# Substitutions in an antibody Fv against a Geoalkalibacter HPt domain-containing protein

Target, an HPt domain-containing protein from Geoalkalibacter: MSSNTLPPPVDLTDLIEDLGSQKSVISSLIEQFNIDCPRYVRTLNEAICQKDGAKIEKTAHSMKSLLGIFQALQAYALAEEVEQRGRENKFEGIDALAVELNQEVERVQTYLARF

Starting Fv, with the heavy chain (HC) and light chain (LC) each numbered sequentially: VH: EVQLVQSGAEVKKPGASVKVSCKASGYNVTDYSMYWVRQAPGQGLEWIGEIDFEDDETNFNEKFKSRATLTVDTSTSTAYLELSSLRSEDTAVYYCARSGLDIYWGQGTLVTVSS VL: DIQMTQSPSSLSASVGDRVTITCKASQNIRILLAWFQQKPGKAPKGLIYSASYLDSGVPSRFSGSGSGTDFTLTISSLQPEDFATYYCQQIAKLPITFGQGTKVEIK

Structure prediction before any mutation:
């Protein structure tokens, strides 16, 4: 049993296999993520505060697209649940879900900073 | 500020070779690959291949691999495409482009192959 | 190889019209899709990268959307300078491939 029970926050295997010869593309995607994903987290928190289900759905969808690039499965699953709750206008407990999502996004950023 | 300036138009006979140059400025060439695309008259875009200025690594579209040679001269920030065994269907405008999410294109070089 | 299929291959429109062009990838390319504009005799010009991000200097009437396999370029109010051919391009996997193009003509 390892001292860390969490799986890695990303899986870069396919990305490196597909784009490894395009070195500038990978670094640009990481830069794009580091700029945009934190901004989406802030936008999401504002939309939750306003109970704006459509904006919650749209913002979470955009986050999934960026998280999918790095196969960030844990963060992606959280964003998918937030997206669904936004679509259905179901706001109970969504604040706690958004906190978990932000924590996973930060794990992804910390991991990608090694590149 | 990024600029890609290509060599002038060429007229060649079938069976000859052509070498097109692409001089880059406004960025650090070792941070990006250069790729080459062609466009026959009235046709769409076709990727030929790419080369990395830092380590000379190349990738080719299989269609061109046997006839295309890509080289770079980092000291002059210049990339070269050489296409051998020219045929009339090789008549096209040949473009260089800097790789990345933002893609910058050269002005194009018309290569005409006629008997 | 990843095939990129654009629809329609051509369209006629008037100034002020909303124009929609679609691009379908034969396999999942995430958001690694770009849109280019090309006018006769000119090099392609970047419009959209990463499916939805506007290139520098591109007017806000251009927008992109989609992920996975289905992508859309929208021009919200067509202008005279927008009559051109539009291409999508994927960079998710080598060889890099392009859609066949969509020619937007004045009606």
């Amino acid at each position: 049993m390892s001292s860390n029970t969490l799986p890695p926050p990303v899986d870069l295997t396919d990305l490196i296999e597909d784009l490894g010869s395009q070195k500038s593309v990978i670094s640009s995607l990481i830069e794009q993520f580091n700029i945009d994903c934190p901004r989406y987290v802030r936008t999401l928190n504002e939309a939750i505060c306003q109970k704006d289900g459509a904006k919650i759905e749209k913002t979470a969808h955009s986050m999934k697209s960026l998280l999918g690039i790095f196969q960030a499965l844990q963060a992606y699953a959280l964003a998918e649940e937030v997206e669904q709750r936004g679509r259905e206008n179901k706001f109970e407990g969504i604040d706690a879900l958004a906190v978990e999502l932000n924590q996973e996004v930060e794990r992804v950023q910390t991991y990608l900073a090694r590149f | 500020e990024v600029q890609l300036v290509q060599s002038g138009a060429e007229v060649k006979k079938p069976g000859a070779s052509v070498k097109v140059s692409c001089k880059a400025s406004g960025y650090n060439v070792t941070d990006y690959s250069m790729y080459w695309v062609r466009q026959a008259p009235g046709q769409g875009l076709e990727w030929i291949g790419e080369i990395d200025f830092e380590d000379d690594e190349t990738n080719f579209n299989e269609k061109f691999k046997s006839r295309a040679t890509l080289t770079v001269d980092t000291s002059t920030s210049t990339a070269y495409l050489e296409l051998s065994s020219l045929r009339s269907e090789d008549t096209a405008v040949y473009y260089c482009a800097r790789s990345g999410l933002d893609i910058y294109w050269g002005q194009g070089t018309l290569v005409t192959v006629s008997s | 190889d990843i095939q990129m299929t654009q629809s329609p291959s051509s369209l006629s429109a008037s100034v002020g019209d909303r124009v929609t062009i679609t691009c379908k990838a034969s396999q999942n390319i995430r958001i690694l899709l770009a849109w280019f504009q090309q006018k006769p005799g000119k090099a392609p010009k970047g419009l959209i990268y990463s499916a939805s991000y506007l290139d520098s200097g591109v007017p806000s009437r251009f927008s992109g959307s989609g992920s996975g396999t289905d992508f859309t370029l929208t021009i919200s109010s067509l202008q005279p300078e927008d009559f051109a051919t539009y291409y999508c391009q994927q960079i998710a996997k080598l060889p890099i491939t392009f859609g066949q193009g969509t020619k937007v003509e004045i009606k």

All structures and effects on binding described here came from prediction, and none was measured.

## Trial 1: HC S99→D + LC I31→R

Owing to HC S99→D + LC I31→R, the predicted complex weakened greatly. HC S99, in CDR-H3, had hydrogen-bonded to target S24, while LC I31, in CDR-L1, had rested against target S65 and I69. Both substitutions brought charge to uncharged contacts, which may have been costly, but the variant could not be placed reliably enough to tell. The starting Fv remained the working design.

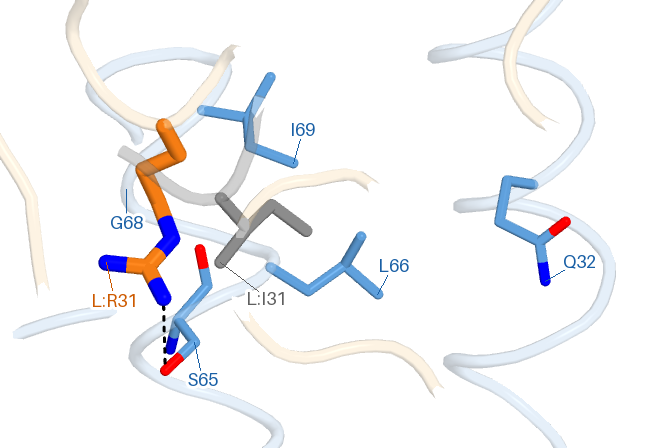
LC I31→R near target S65, L66 and I69, with the old side chain in gray, the new one in orange and target residues in blue. These views use one predicted model apiece and draw its polar contacts as dashes; the discussion ignores those that don't recur across predictions.

## Trial 2: HC Y32→E + HC E54→L + HC L101→G

If HC Y32→E + HC E54→L + HC L101→G were made, binding would probably be severely compromised. HC Y32 (CDR-H1) had lain against target S24, HC E54 (CDR-H2) had grazed target K23, and HC L101 (CDR-H3) had covered target S28 and L29. No dependable binding arrangement emerged. Losing the aromatic ring and the CDR-H3 leucine plausibly removed too much packing surface, and the set was dropped.

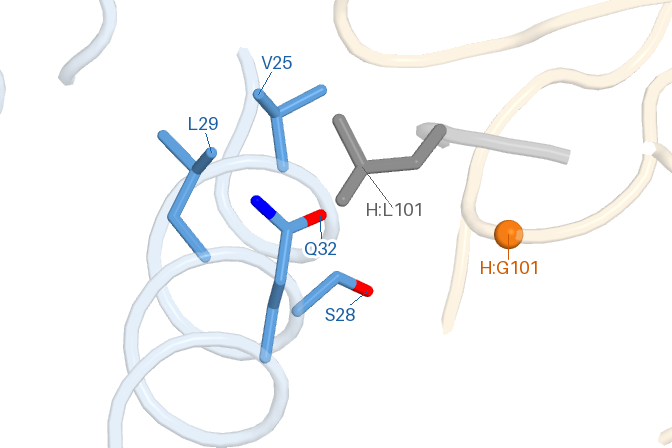
HC L101→G near target V25, S28 and L29, with the variant laid onto the earlier design's pose.

## Trial 3: LC Y53→K + LC A92→L

LC Y53→K + LC A92→L was flagged as probably tighter than the working design. In CDR-L2, the tyrosine had contacted target Q32 and hydrogen-bonded to target D36. The lysine formed a salt bridge with D36, despite sitting near the like-charged target R39. In CDR-L3, the alanine had only brushed target D18 and L19, whereas the leucine leaned on D18 and made a backbone hydrogen bond to target Q22.

LC K93 also gained a salt bridge with target D18 and LC R30 reached target L15, while LC I31 lost target S65. Charge pairing and fuller packing could both have helped. The pair entered the working design.

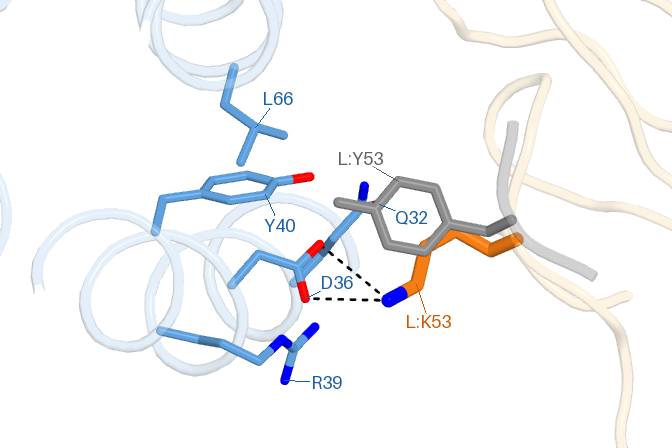
LC Y53→K beside target Q32, D36 and R39.

## Trial 4: HC Y35→N + HC S99→Y + LC L94→N

Under HC Y35→N + HC S99→Y + LC L94→N, predicted affinity moved downward. HC N35, in CDR-H1, preserved the tyrosine's hydrogen bond to target Q22, and HC Y99 bonded to target S24 through its backbone. In CDR-L3, LC L94 had pressed against target Q22, but the asparagine only skimmed it and target D18.

LC I91 and LC L92 both lost their backbone hydrogen bonds to target Q22. That loosening of CDR-L3 may have outweighed new contacts from HC E50 to target Q22 and HC L101 to target Q32. The set was not kept.

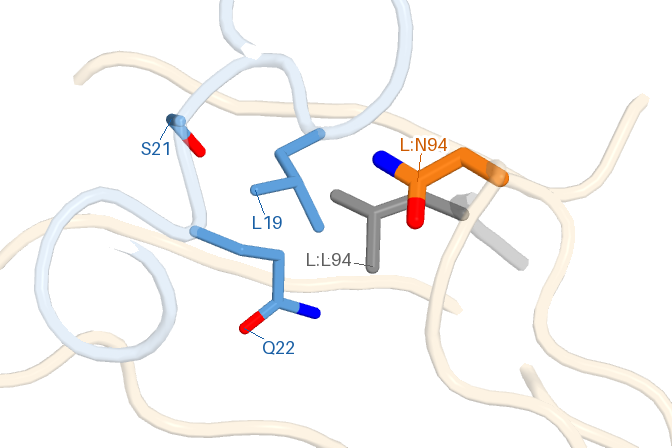
LC L94→N near target L19, S21 and Q22.

## Trial 5: LC R30→Y + LC L32→V

With LC R30→Y + LC L32→V introduced, binding was predicted to improve. The CDR-L1 arginine had touched target L15, paired with target D18 and hydrogen-bonded to the backbone of target I69. The tyrosine instead lay over target G68 and I69 and bonded to the G68 backbone. Glycine leaves its backbone exposed, which can suit a flat ring. At LC 32, the smaller valine met target I69, where the leucine had met target L29.

HC S33 and HC E50 gained hydrogen bonds to the backbone of target S21. HC Y35 and LC I91 lost theirs to target Q22, and LC L92 eased off target D18. A better fit around target I69 was a plausible explanation, and both substitutions were carried forward.

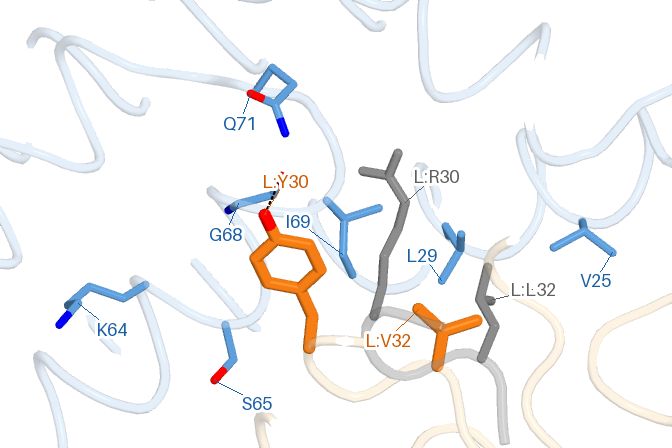
LC R30→Y + LC L32→V near target L29, G68 and I69.

## Trial 6: HC N28→T + HC Y35→N + LC L94→N

With HC N28→T + HC Y35→N + LC L94→N, the modelled complex held about as well as before. HC 28, in CDR-H1, made no lasting target contact as either residue. HC N35 hydrogen-bonded to target Q22, which the tyrosine by then only grazed. LC N94 kept the backbone-to-backbone bond with target D18 and replaced the leucine's packing against target L19 with a hydrogen bond to its backbone. HC E50 lost a bond to target S21, so gains and losses may have cancelled. The working design was unchanged.

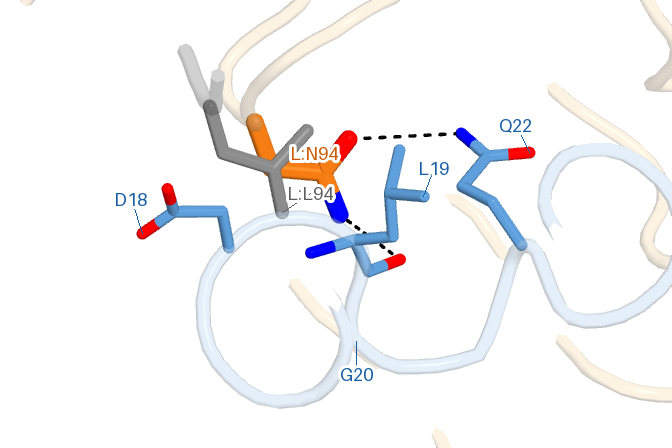
LC L94→N beside target D18, L19 and G20.

## Trial 7: HC Y35→N + LC L94→N

If only HC Y35→N + LC L94→N were made, binding would probably be little affected. The asparagines again bonded to target Q22 and the target L19 backbone, and HC E50 again lost its bond to target S21. LC V32 also reached target L29. The matching outcome suggested that HC N28→T had mattered little in trial 6. This pair was also left out.

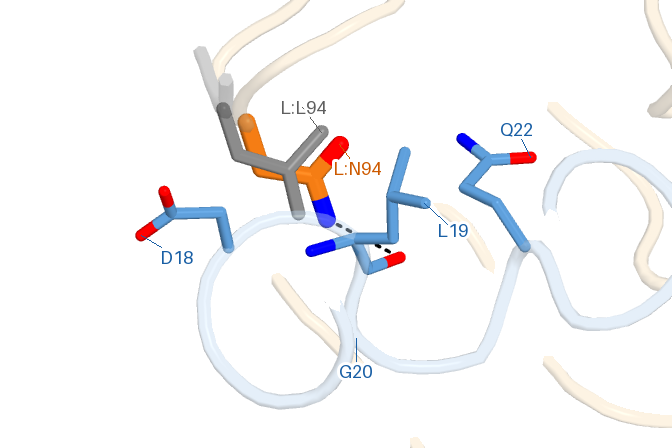
LC L94→N with target D18, L19 and Q22.

## Trial 8: HC Y35→N + HC D56→G + HC S99→Y

HC Y35→N + HC D56→G + HC S99→Y came out as probably tighter than the working design. HC N35 again turned a glancing contact with target Q22 into a hydrogen bond. HC S99 had been resting against target Q22, whereas the tyrosine made a backbone hydrogen bond to target S24. HC S33 switched its bond from the target S21 backbone to Q22, and HC E50 lost a bond to S21.

HC 56, in CDR-H2, had no persistent target contact before or after, so any effect there was presumably indirect, through loop shape or charge. The other two substitutions had also appeared in trial 4, on an earlier background and with LC L94→N, so their value may have depended on context. All three joined the working design.

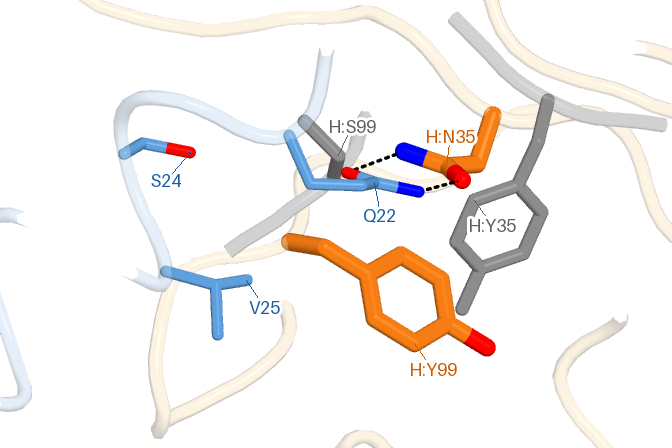
HC S99→Y + HC Y35→N near target Q22, S24 and V25.

## Trial 9: HC D31→E + HC Y99→F + HC L101→Y

Under HC D31→E + HC Y99→F + HC L101→Y, computed affinity fell sharply. HC 31, in CDR-H1, stayed at the fringe of target K23 and S24, and HC F99 retained the backbone bond to target S24. HC Y101 gave up the leucine's contact with target L29, lying along target S27, S28 and E31 and hydrogen-bonding to E31 and the S27 backbone.

LC V32 picked up target L29, but framework residue LC S67 lost its bond to target H61. The new polar bonds may have been a poor exchange for the leucine's nonpolar fit, although the three substitutions were not separated. None was retained.

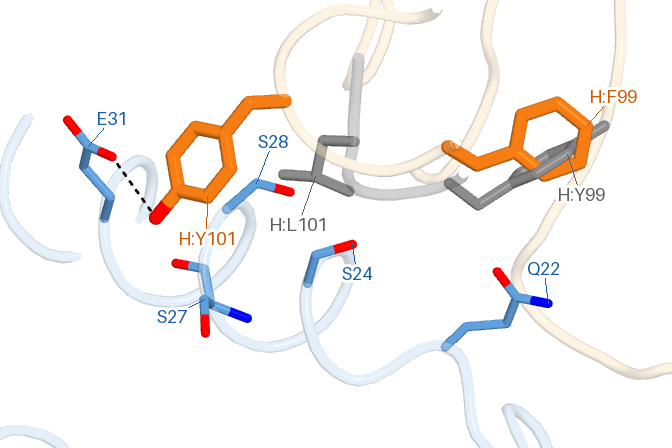
HC L101→Y + HC Y99→F near target S24, S27, S28 and E31, with the old binder laid onto the new pose.

## Trial 10: HC Y99→D + LC L92→I

With HC Y99→D + LC L92→I introduced, binding was expected to stay about the same. The aspartate kept the backbone bond to target S24, touched target Q22 and added hydrogen bonds to S24 and to the backbone of target K23 and S24. LC I92, like the leucine, only skimmed target L15, D18 and L19, and also brushed target I69.

HC E50 gained bonds to target Q22, HC S33 returned from Q22 to the target S21 backbone, and LC Y30 lost target S65. The cost of shielding a carboxylate from water may have offset the added bonds. Aspartate being tolerated here cast suspicion on LC I31→R in trial 1, though the backgrounds differed. The working design stood.

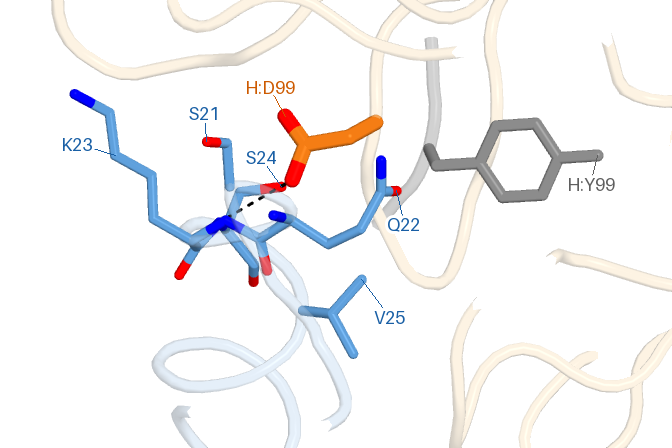
HC Y99→D beside target Q22, K23 and S24.

## Trial 11: HC Y32→L + HC E57→Q + HC L101→M

Owing to HC Y32→L + HC E57→Q + HC L101→M, the predicted complex became much weaker. HC E57, in CDR-H2, had been only marginally in contact with target S21. As in trial 2, the set replaced both HC Y32 at target S24 and HC L101 at target S28 and L29, and the binder's position became uncertain. Both replacements were hydrophobic this time, suggesting that shape mattered at one or both sites. The set was discarded.

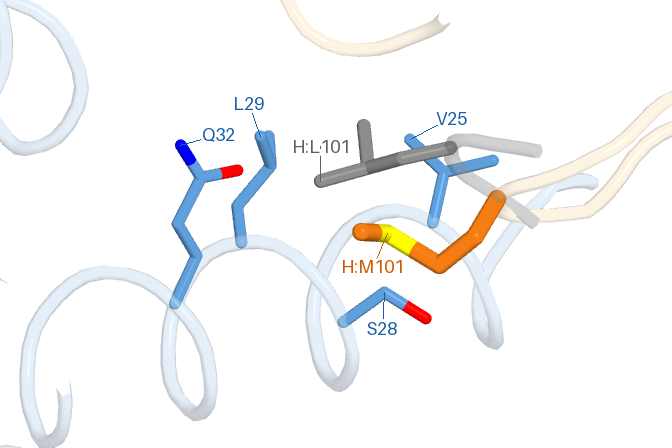
HC L101→M near target S28, L29 and Q32.

## Trial 12: HC G100→I + LC Y30→W + LC K53→Y

If HC G100→I + LC Y30→W + LC K53→Y were made, binding would probably suffer badly. HC G100, in CDR-H3, had sat lightly against target S24, V25 and S28, perhaps with no room for a branched side chain. Tryptophan removed the hydroxyl from LC Y30, which had bonded to the target G68 backbone, and the reversion at LC 53 removed the charge that paired with target D36. Without a trustworthy model of the complex, these possible causes could not be distinguished. The working design was retained.

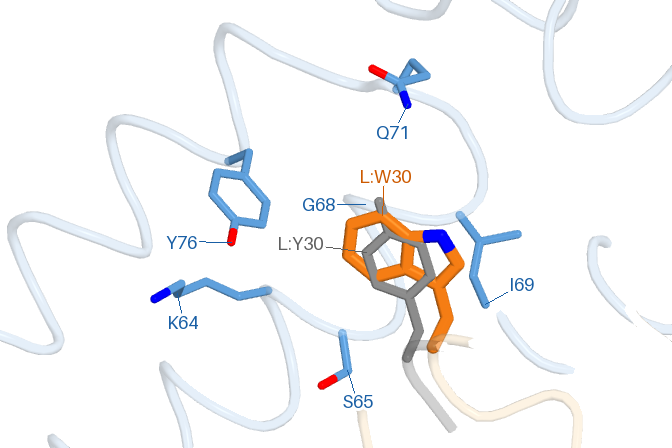
LC Y30→W near target S65, G68 and I69.

## Trial 13: HC T30→W + HC S33→R + LC V32→Y

HC T30→W + HC S33→R + LC V32→Y was flagged as probably far looser than the working design. In CDR-H1, HC T30 had made a backbone hydrogen bond to target K23 and HC S33 had bonded to target Q22, while LC V32 had sat against target I69. Each small side chain became a large one, so crowding was a reasonable guess, but no reliable structure was available to confirm it. None was carried forward.

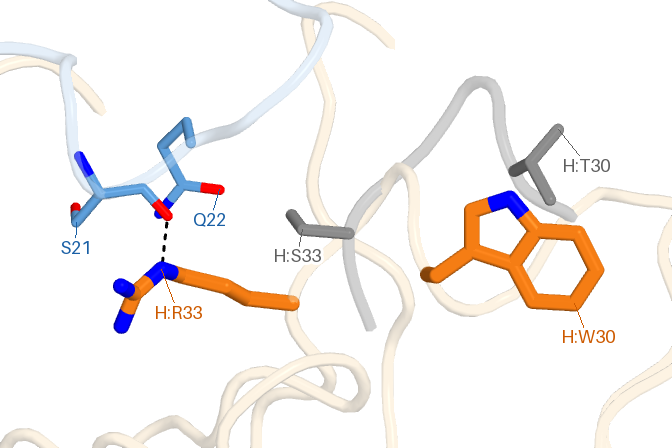
HC S33→R + HC T30→W near target S21 and Q22.

## Trial 14: LC S50→I + LC K93→P

Under LC S50→I + LC K93→P, predicted affinity dropped steeply. In CDR-L2, the isoleucine still touched target Q32 but could not replace the serine's hydrogen bond to it. In CDR-L3, the proline lay against target D18 as the lysine had, without a positive charge and with a more constrained backbone. LC L92 settled against target L15, D18 and L19, while LC Y30 lost its bond to the target G68 backbone. The extra packing apparently did not repay the lost polar interactions, and the pair was dropped.

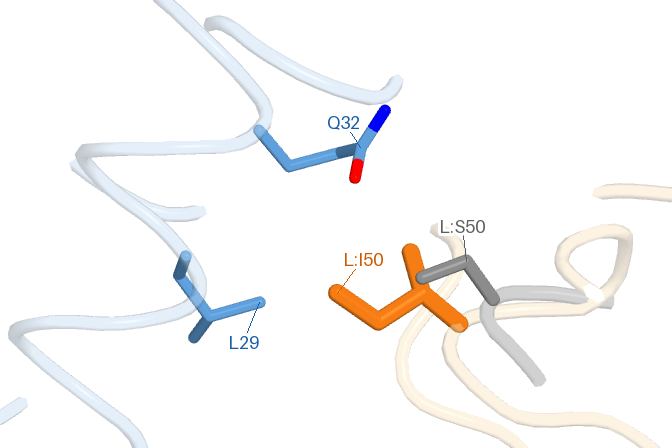
LC S50→I beside target L29 and Q32.

## Trial 15: HC Y32→K + LC V32→I

With HC Y32→K + LC V32→I introduced, binding was predicted to weaken greatly. HC K32 still lay against target S24, and LC I32 contacted target L29 in place of I69. HC E50 gained a bond to target S21, but HC T30 lost its backbone bond to target K23, and both HC S33 and HC N35 lost theirs to target Q22. These losses clustered in CDR-H1, suggesting that the tyrosine had helped seat that loop, though a shift caused by LC I32 was also possible. Neither was kept.

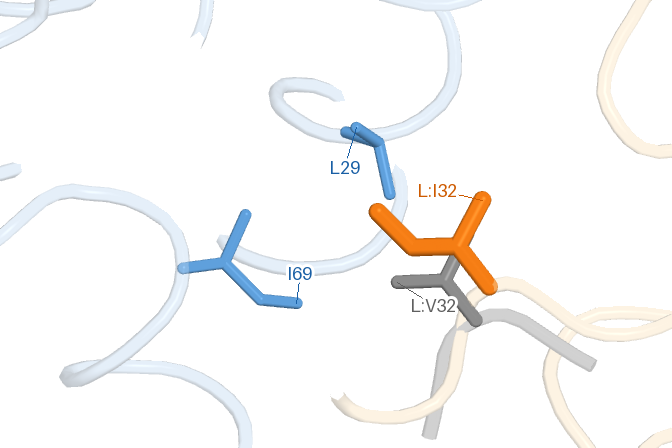
LC V32→I near target L29 and I69.

## The final design

The best design was the working design from trial 8, predicted to bind far better than the start. It carried HC Y35→N + HC D56→G + HC S99→Y + LC R30→Y + LC L32→V + LC Y53→K + LC A92→L, and its interface was modelled with confidence.

Final sequence: VH: EVQLVQSGAEVKKPGASVKVSCKASGYNVTDYSMNWVRQAPGQGLEWIGEIDFEDGETNFNEKFKSRATLTVDTSTSTAYLELSSLRSEDTAVYYCARYGLDIYWGQGTLVTVSS VL: DIQMTQSPSSLSASVGDRVTITCKASQNIYIVLAWFQQKPGKAPKGLIYSASKLDSGVPSRFSGSGSGTDFTLTISSLQPEDFATYYCQQILKLPITFGQGTKVEIK

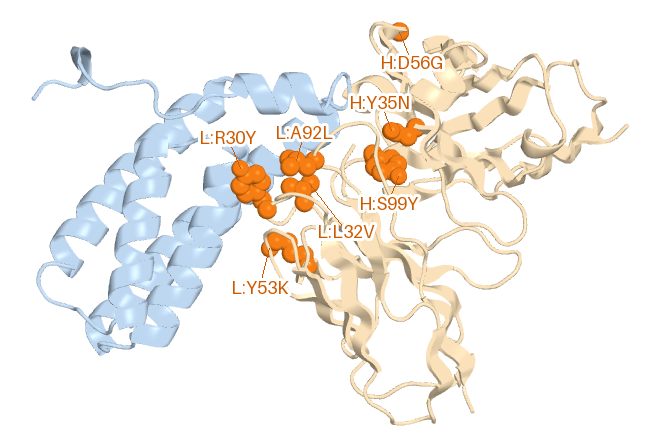
The whole final complex, with the target in pale blue, the binder in pale orange and side chains that differ from the start as orange spheres.

## What the predictions favored at this target

Every trial combined substitutions, so preferences at single positions remained inferences. Along target S21 to S24, the predictions favored compact polar residues at HC S33 and HC N35 for Q22, and acids at HC E50 for S21 and at HC D52 and HC E54 for K23. HC T30 and HC Y99 contributed backbone bonds, and HC 99 also accepted aspartate. Every set that replaced HC Y32, against target S24, or HC L101, against target S28 and L29, fared much worse.

On the target surface from S65 to I69, the predictions favored a tyrosine at LC 30 to reach the G68 backbone, a nonpolar LC I31 and a small LC V32. They also favored hydrogen-bonding serines at LC 50 for target Q32 and LC 67 for target H61, and lysine at LC 53 for target D36. LC K93 and LC L94 held target D18 and L19, with asparagine tolerated at LC 94 once CDR-L1 had changed.

The predictions argued against sets that put bulk at HC 30, HC 33, HC 100 or LC 32, charge at LC 31, or isoleucine at LC 50 together with proline at LC 93. Added hydrogen bonds alone were a poor guide, and the favored designs gained them while keeping HC Y32 and HC L101 seated on the target.